# Substitutions in a nanobody designed against a bacterial glyoxalase-family protein

The starting design was a 118-residue nanobody with no settled position on its target, a glyoxalase/bleomycin resistance protein/dioxygenase from Pseudomonadota. None of these binders was made or assayed, so every structure and outcome here is computed.

Target sequence: MAVQLNHTIVWSSDQTMSARFLAEILGRPAPTRFGHFDVVELDNGVSLDFADAKGSIHPQHYAFLISDADFDAVLSRIRERGLEYWADPMRHRPGEINHNNGGRGVYFPDPDGHFLEVITRPYGSSAAEPVASG

Starting nanobody: EVQLVESGGGLVQPGGSLRLSCTASGMIFSIYIMGWYRQAPGNQRELAATITSRDTTNYADSVKGRFTISRDKNTVYLQMNSLKPEDTAVYYCHLYLLDPGGRFKAYWGQGTQVTVSS

Computed backbone of the complex, before any changes:
């Protein structure tokens, strides 16, 4: 069996709000409760398990691979909700998207400063390679 | 619609203190994250401190132990002690909230200048 990420914890100041934020932006179903977590499940079976932090929240980076059609919807939801976004992780290009790896990408923060990214092509793709079906 | 009203900025000497306040007028639900982001000249806007409607706080490492965020009803306060020149920035009140229709919304204040200078 190949090694696969199954789940990870996302520390939050309010797990209900943070899970709903991500689900809404990504167009995922409403979070479900699992034990003490609010869970956002991705299409590849990986789950993000949101939990209330007891101390400082150190920002993490999460990148999500999505279709071109979904990218337009995600960007629209980001804009409609007044969220800041950038083409790059250093925040040098505000209000822009990038075309890295022959696709599109954008960075935006979650409510606790976790730095999120959506991309339409995996890192290392060339513009000449077709996007995997899916 | 929600409006954010900020106050409390100004000029202080290093080591001094300021207290910022931000009131969210028109807010009618109980689930939110509110606080301040700051932007120094030539830099990106960065989280300084936030507090939730359940009183959970989050601070940037650069301000821990010097800044204290608190709230009273729909007003949040940022007590800034032991101010350093590096704290010079425009401080923007920010609100993430879940409205009665179940939609997430974010709001920004107009910003208030804090200048720490000898």
């Amino acid at each position: 069996m190949a090694v696969q990420l199954n789940h990870t914890i996302v520390w939050s100041s309010d797990q209900t709000m943070s899970a709903r934020f991500l689900a809404e932006i990504l167009g995922r179903p409403a979070p479900t409760r699992f034990g003490h977590f609010d869970v956002v499940e991705l299409d590849n079976g990986v789950s993000l398990d949101f939990a209330d932090a007891k101390g400082s929240i150190h920002p993490q980076h999460y990148a999500f691979l999505i279709s071109d059609a979904d990218f337009d919807a995600v960007l629209s939801r980001i804009r409609e909700r007044g969220l800041e976004y950038w083409a790059d992780p250093m925040r040098h290009r505000p209000g822009e998207i990038n075309h890295n790896n022959g696709g599109r990408g954008v960075y935006f923060p979650d409510p606790d400063g976790h730095f999120l990214e959506v991309i339409t092509r995996p890192y290392g793709s060339s513009a000449a390679e077709p996007v995997a079906s899916g | 619609e929600v409006q954010l009203v900020e106050s409390g900025g100004g000029l202080v000497q290093p080591g001094g203190s300021l207290r910022l306040s931000c009131t969210a007028s028109g807010m009618i639900f109980s689930i939110y994250i509110m606080g301040w982001y700051r932007q120094a000249p030539g830099n990106q806007r960065e989280l300084a401190a936030t507090i939730t409607s359940r009183d959970t706080t989050n601070y940037a490492d650069s301000v821990k132990g010097r800044f204290t965020i608190s709230r009273d009803k729909n007003t949040v306060y940022l007590q800034m002690n032991s101010l350093k020149p590096e704290d010079t920035a425009v401080y923007y009140c920010h609100l993430y909230l879940l409205d009665p229709g179940g939609r997430f919304k974010a709001y920004w204040g107009q910003g208030t200048q804090v200048t720490v200078s000898s």

Residues are numbered sequentially along each chain, without an antibody numbering scheme, and CDR1, CDR2 and CDR3 are the nanobody's binding loops. A script chose the substitutions. Each variant was built on the best design up to that point, called the baseline, and compared with it.

1. Y32N in CDR1 and R54K in CDR2 gave a better predicted binder, which became the baseline. The nanobody now settled into a pose, with N32 against the target's helical M17 and K54 grazing its loop residue D14. Lysine plausibly suited that acidic neighbor, but arginine had been positive too, and neither substitution was tried alone.

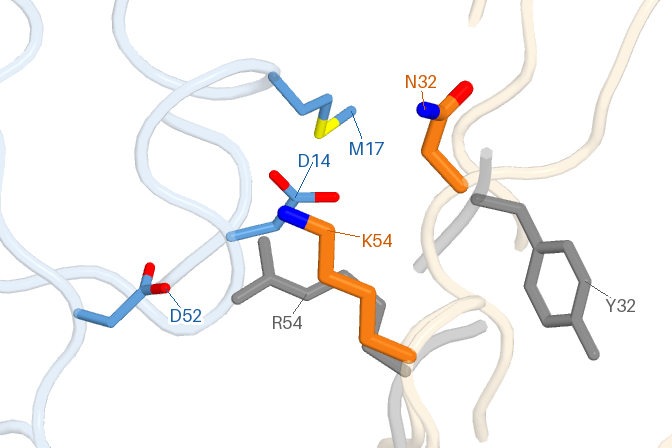
R54K and Y32N near the target's D14 and M17, with old side chains in gray, new ones in orange and target residues in blue. These views use one predicted model apiece and draw its polar contacts as dashes; the text counts only contacts that most of the models share.

2. Y96L in CDR3 was expected to enhance affinity and was carried forward. The tyrosine had touched the target's M17, L83 and P111, while leucine reached only M17 and P111. Since the variant improved despite losing a contact, a compact side chain without a hydroxyl may have fitted this nonpolar patch more comfortably.

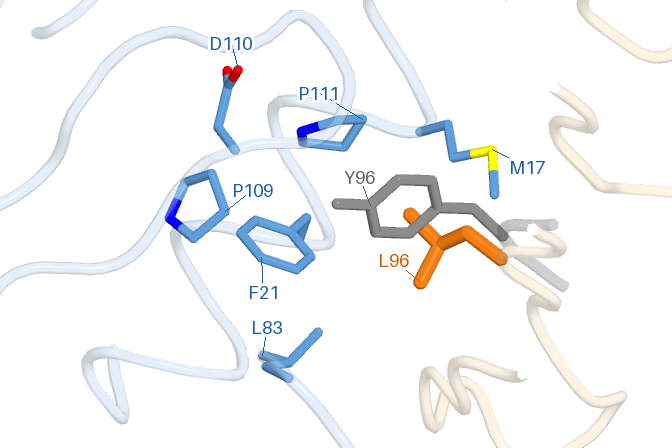
Y96L among the target's M17, F21, L83 and P111.

3. T56F in CDR2 and F104R in CDR3 produced a large predicted loss, so the baseline stood. The binder's T56 had rested on the target's S13. Its F104 had nestled against M17, R20 and F21 on a target helix, with a backbone hydrogen bond to E24. The variant had no reliable pose, perhaps because it put positive charge on a largely nonpolar surface beside R20, although the added bulk at 56 could also have mattered.

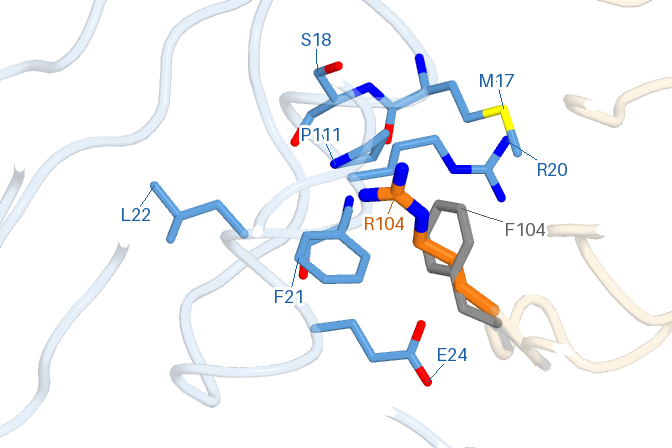
F104R, laid onto the earlier pose, with the target's M17, R20, F21 and E24.

4. K105R in CDR3 left predicted binding about the same and was not adopted. Lysine had only brushed the target's R81, whereas arginine made a hydrogen bond to the backbone of E80. The extra bond brought no clear benefit.

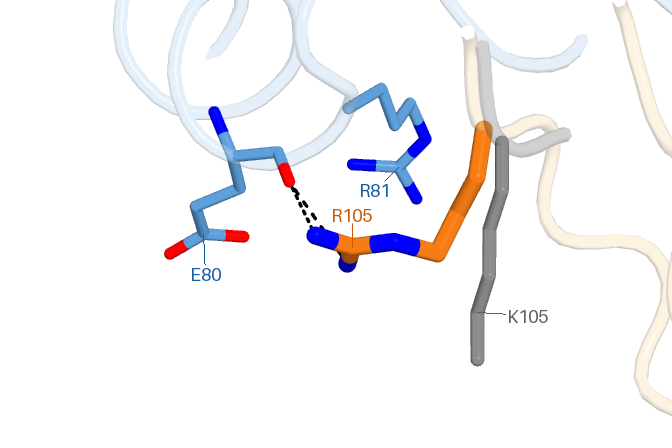
K105R beside the target's E80 and R81.

5. With I31L in CDR1 and F104N in CDR3, the nanobody was far less likely to bind, by the model, and the variant was dropped. No dependable pose remained. The binder's I31 had only skimmed the target's M17, so the likelier cause was trading the ring at 104 for a small polar amide, poorly suited to covering M17 and F21.

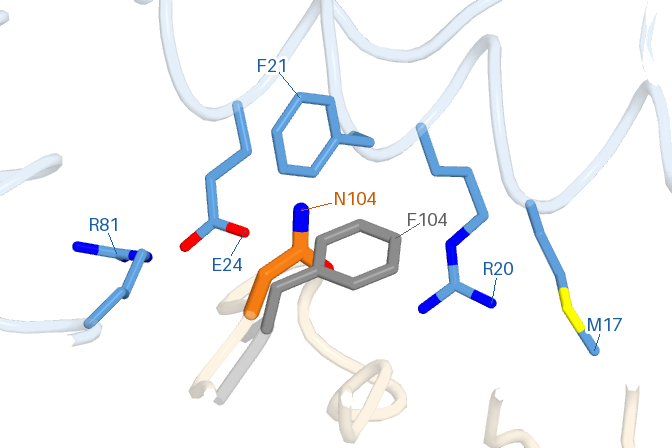
F104N with the target's M17, R20, F21 and E24.

6. I33K in CDR1 and L98S in CDR3 brought a predicted gain and formed the next baseline. Isoleucine had leaned on the target's M17, while lysine donated a hydrogen bond to the backbone of P111. At 98, leucine's packing against the target's R20 gave way to a serine hydrogen bond. Elsewhere, the binder's K54 formed a salt bridge with D14, and its N32 regained contact with M17 as its L96 lost it. Well-placed polar groups may have helped, but the credit could not be divided.

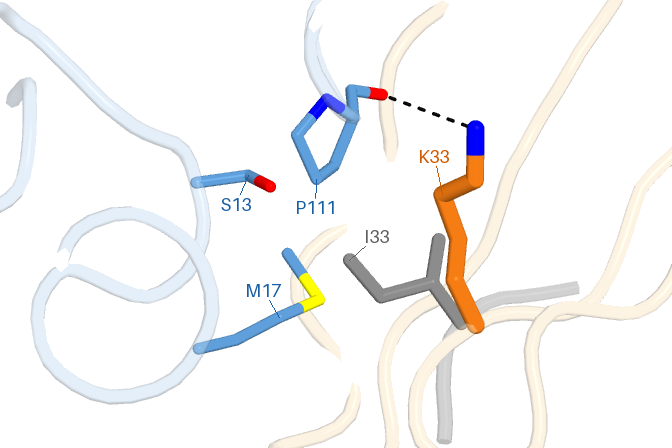
I33K near the target's S13, M17 and P111.

7. L97Q and K105R, both in CDR3, made a better predicted binder, and both were kept. The contacts did not explain it. Position 97 had no lasting target contact before or after, and K105 in this baseline already made the same hydrogen bond as arginine to the target's E80 backbone. K105R alone had been neutral, which hinted at a role for Q97, though that comparison used an earlier baseline.

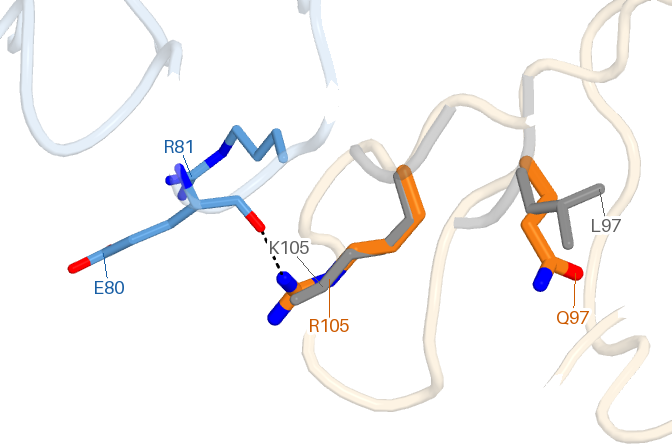
K105R and L97Q, with the target's E80 and R81.

8. S98L and A106G in CDR3 were expected to reduce affinity sharply and were discarded. The binder's S98 had by now only a glancing contact with the target's R20, while its A106 made a backbone-to-backbone hydrogen bond with R81. The variant had no settled pose. Earlier baselines had tolerated L98, so glycine was the stronger suspect: its flexibility may have loosened the backbone pairing.

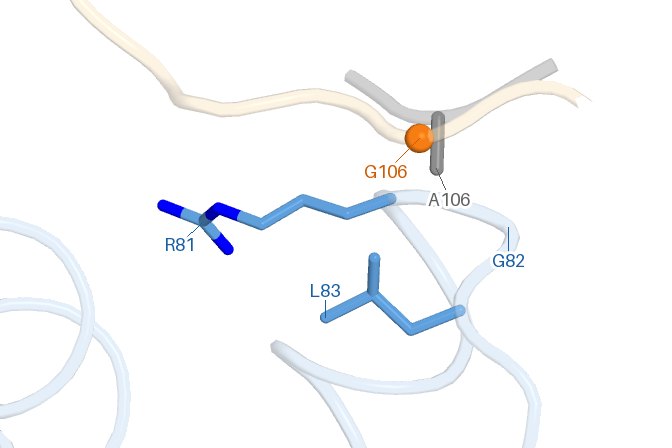
A106G beside the target's R81, G82 and L83.

9. K54F in CDR2 with F104A in CDR3 was a much poorer predicted binder, and the baseline was retained. Phenylalanine could not replace lysine's salt bridge to the target's D14, and alanine was too short to span M17, R20 and F21. Either loss might explain why the model could no longer place the nanobody.

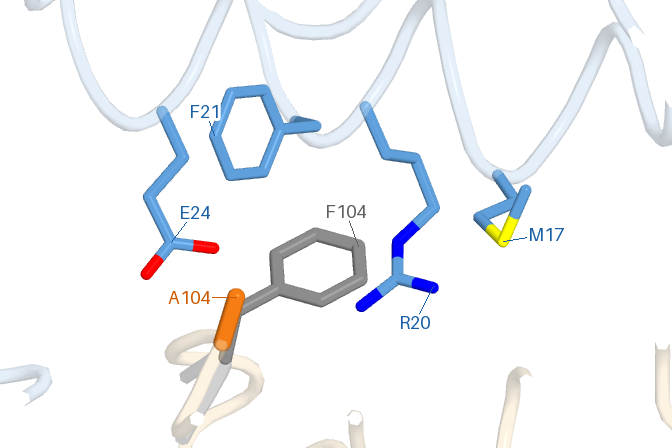
F104A, laid onto the earlier pose, facing the target's M17, R20, F21 and E24.

10. A large predicted loss followed T52Y and K54R in CDR2, and neither was kept. The binder's T52 had sat against the target's S13 and D14, with K54 paired to D14. The variant took a different pose. Its Y52 met the target's F21, L83, D110 and P111 and hydrogen-bonded to the backbone of P109 and D110, while its R54 lay against E80 and R81, bonding to the E80 backbone. Tyrosine may have been too large for the original spot, and the new contacts did not compensate.

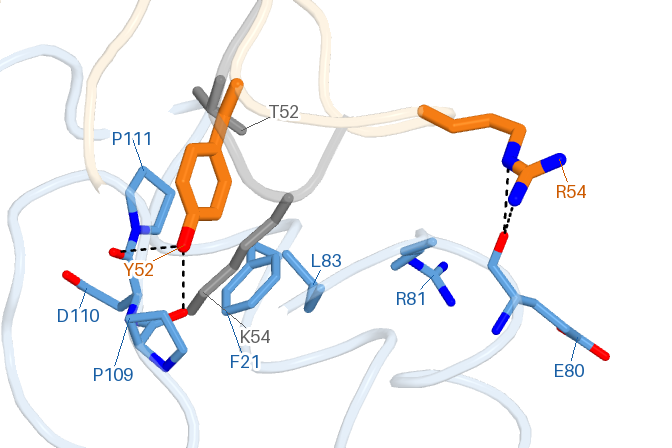
T52Y and K54R, with the old binder laid onto the new pose, near the target's F21, E80, R81, L83 and P111.

11. K33R in CDR1 and N58I in CDR2 made binding far less likely, by the model, and were set aside. The binder's K33 had hydrogen-bonded to the target's P111 backbone, and its N58 had both touched I57 and bonded to that residue's backbone. No stable placement emerged. Arginine could still donate a hydrogen bond, but an isoleucine side chain could not, making 58 the more plausible source of trouble.

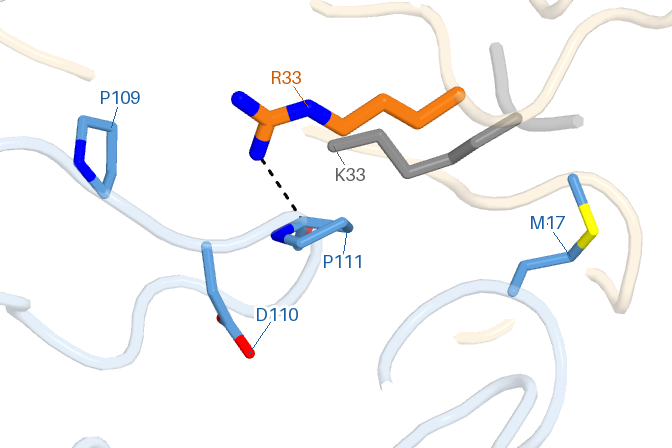
K33R near the target's M17, D110 and P111.

12. T52S in CDR2 and F104L in CDR3 yielded a far poorer predicted binder, leaving the baseline in place. Serine, lacking threonine's methyl group, lost the target's D14 and scarcely reached S13. Leucine kept M17 and F21 but lost the R20 contact and the backbone bond to E24. The binder gained a salt bridge from K33 to the target's D112 and a backbone bond from Y59 to S56, but these apparently could not offset thinner packing at two sites.

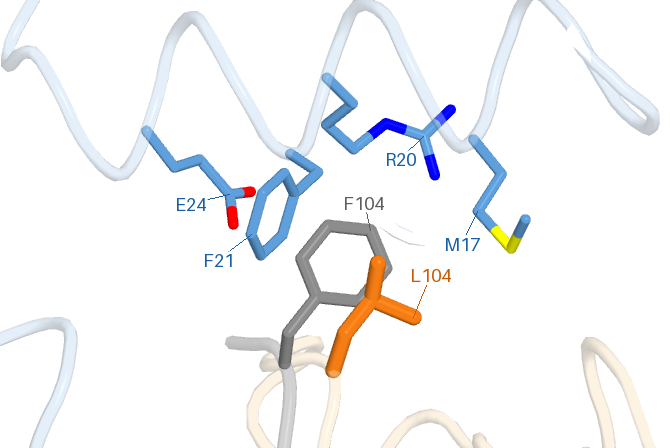
F104L against the target's M17, R20, F21 and E24.

13. T56N in CDR2 and F104D in CDR3 were expected to cut affinity greatly and went no further. The binder's T56 had touched the target's S13 and hydrogen-bonded to its backbone. The variant lacked a credible pose. Aspartate at 104 probably suited the nonpolar M17 and F21 badly and may have been repelled by E24, though the change at 56 could have contributed.

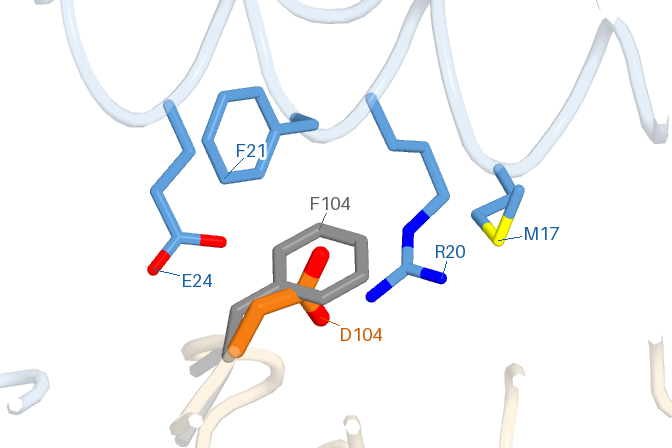
F104D, laid onto the earlier pose, by the target's M17, R20, F21 and E24.

14. R103E and F104W in CDR3 also gave a large predicted loss and were not retained. The binder's R103 had lain against the target's R81 despite their shared positive charge, so glutamate looked complementary, and tryptophan kept 104 aromatic. Even so, the pose dissolved. The larger ring may not have fitted where phenylalanine did, but its effect could not be separated from the charge reversal.

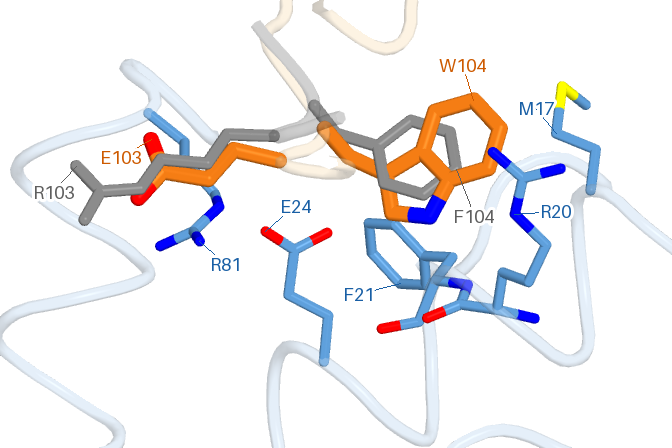
F104W and R103E with the target's M17, R20, F21, E24 and R81.

15. Y59D in CDR2 and R103N in CDR3 made no appreciable difference to predicted affinity, and the baseline stayed. Position 59 lost a faint contact with the target's S56. Asparagine at 103 kept touching the target's R81 and replaced the charge repulsion with a hydrogen bond, while the binder's N58 gained a bond to D112. Both positions may have been tolerant, or their effects may have canceled.

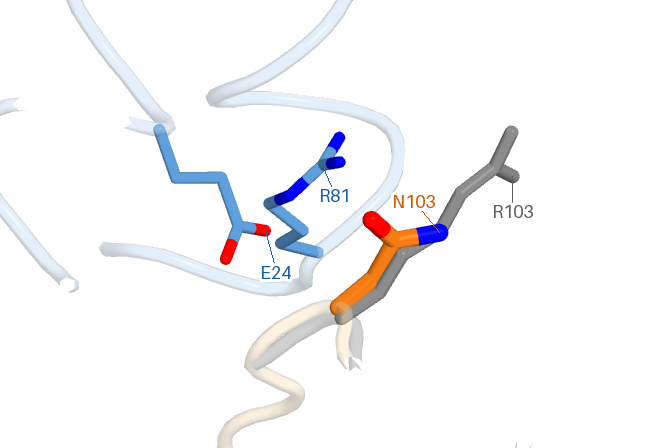
R103N near the target's E24 and R81.

16. N58D in CDR2 with F104N in CDR3 was far less likely to bind, by the model, and was passed over. Aspartate lacked the amide hydrogens that asparagine could offer the target's I57 backbone, and position 104 again lost the ring that covered M17, R20 and F21. As in variant 5, which shared F104N, no convincing pose was found.

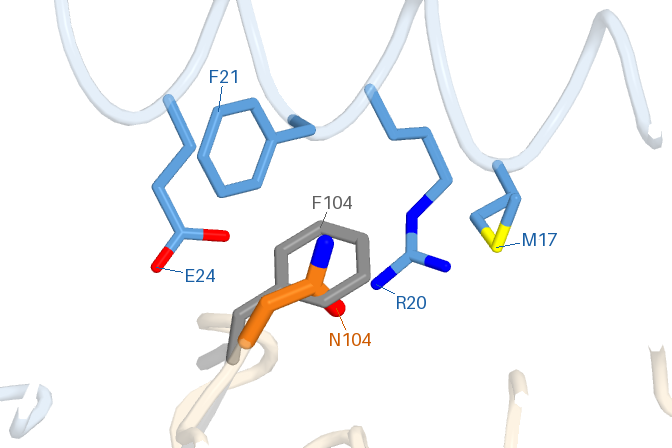
F104N, laid onto the earlier pose, with the target's M17, R20, F21 and E24.

17. K33R in CDR1 and G102E in CDR3 made a poorer predicted binder, so the baseline held. Arginine preserved the bond to the target's P111 backbone and added packing against M17 and P111. Glutamate preserved glycine's backbone bond to the target's R20. These contacts did not account for the loss, though they showed that R33 was compatible with a defined pose.

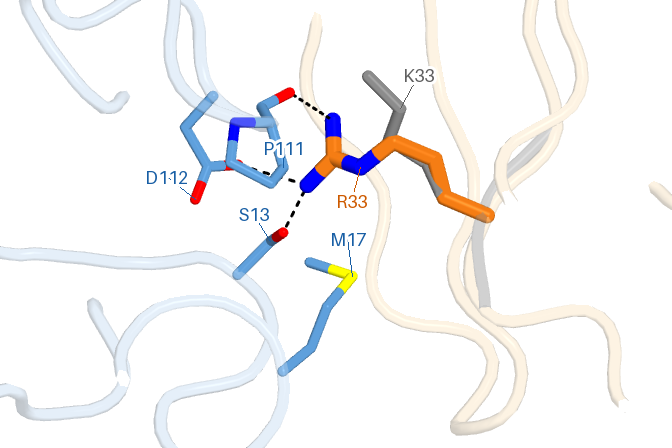
K33R among the target's S13, M17, P111 and D112.

18. T52Y in CDR2 and A106Y in CDR3 were expected to reduce affinity steeply and were left out. Small residues had fitted against the target's S13 and D14 at one site and paired with its R81 backbone at the other. With two tyrosines, the nanobody had no clear pose, possibly because of crowding at either site.

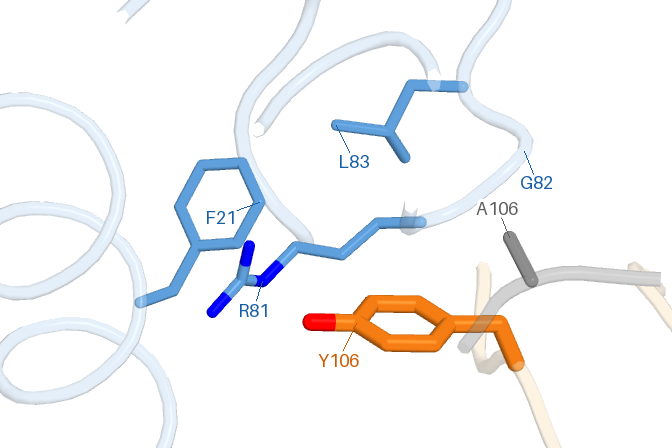
A106Y near the target's F21, R81, G82 and L83.

The best design overall was variant 7, a far better predicted binder than the start, with a confidently modeled interface. It carried Y32N, I33K, R54K, Y96L, L97Q, L98S and K105R.

Final nanobody: EVQLVESGGGLVQPGGSLRLSCTASGMIFSINKMGWYRQAPGNQRELAATITSKDTTNYADSVKGRFTISRDKNTVYLQMNSLKPEDTAVYYCHLLQSDPGGRFRAYWGQGTQVTVSS

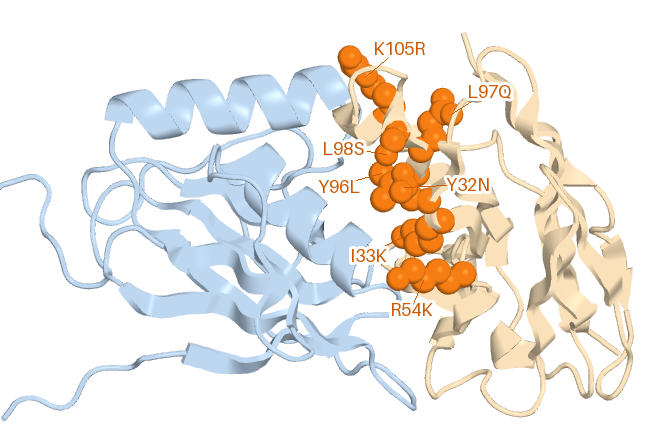
The final complex, with the target in pale blue, the binder in pale orange and side chains that differ from the start as orange spheres.

Against this target, the predictions favored phenylalanine at binder position 104, covering the target's M17, R20 and F21. Every variant that replaced it suffered a large predicted loss, although each carried a second substitution. Nearby, they favored leucine over tyrosine at 96, against the target's P111, and the best design placed a compact N32 against M17.

Around that center, the predictions favored polar side chains matched to specific partners: binder K54 for the target's D14, and K33, T56, N58 and R105 for the backbone of the target's P111, S13, I57 and E80, respectively. Small residues completed the fit, with binder T52 against the target's S13 and D14, and G102 and A106 bonding through their backbones to R20 and R81. The framework contributed too, though it was never varied: binder R45 formed a salt bridge with the target's E84, W108 touched E84, Q44 and R45 met R91, and K64 bonded to S56.

With the caution that these changes came in pairs, the predictions argued against replacing F104, enlarging or trimming T52, altering A106, or giving up the polar contacts of K54, T56 and N58. Positions 59 and 103 looked more forgiving, and an added hydrogen bond or salt bridge did not by itself ensure a predicted gain.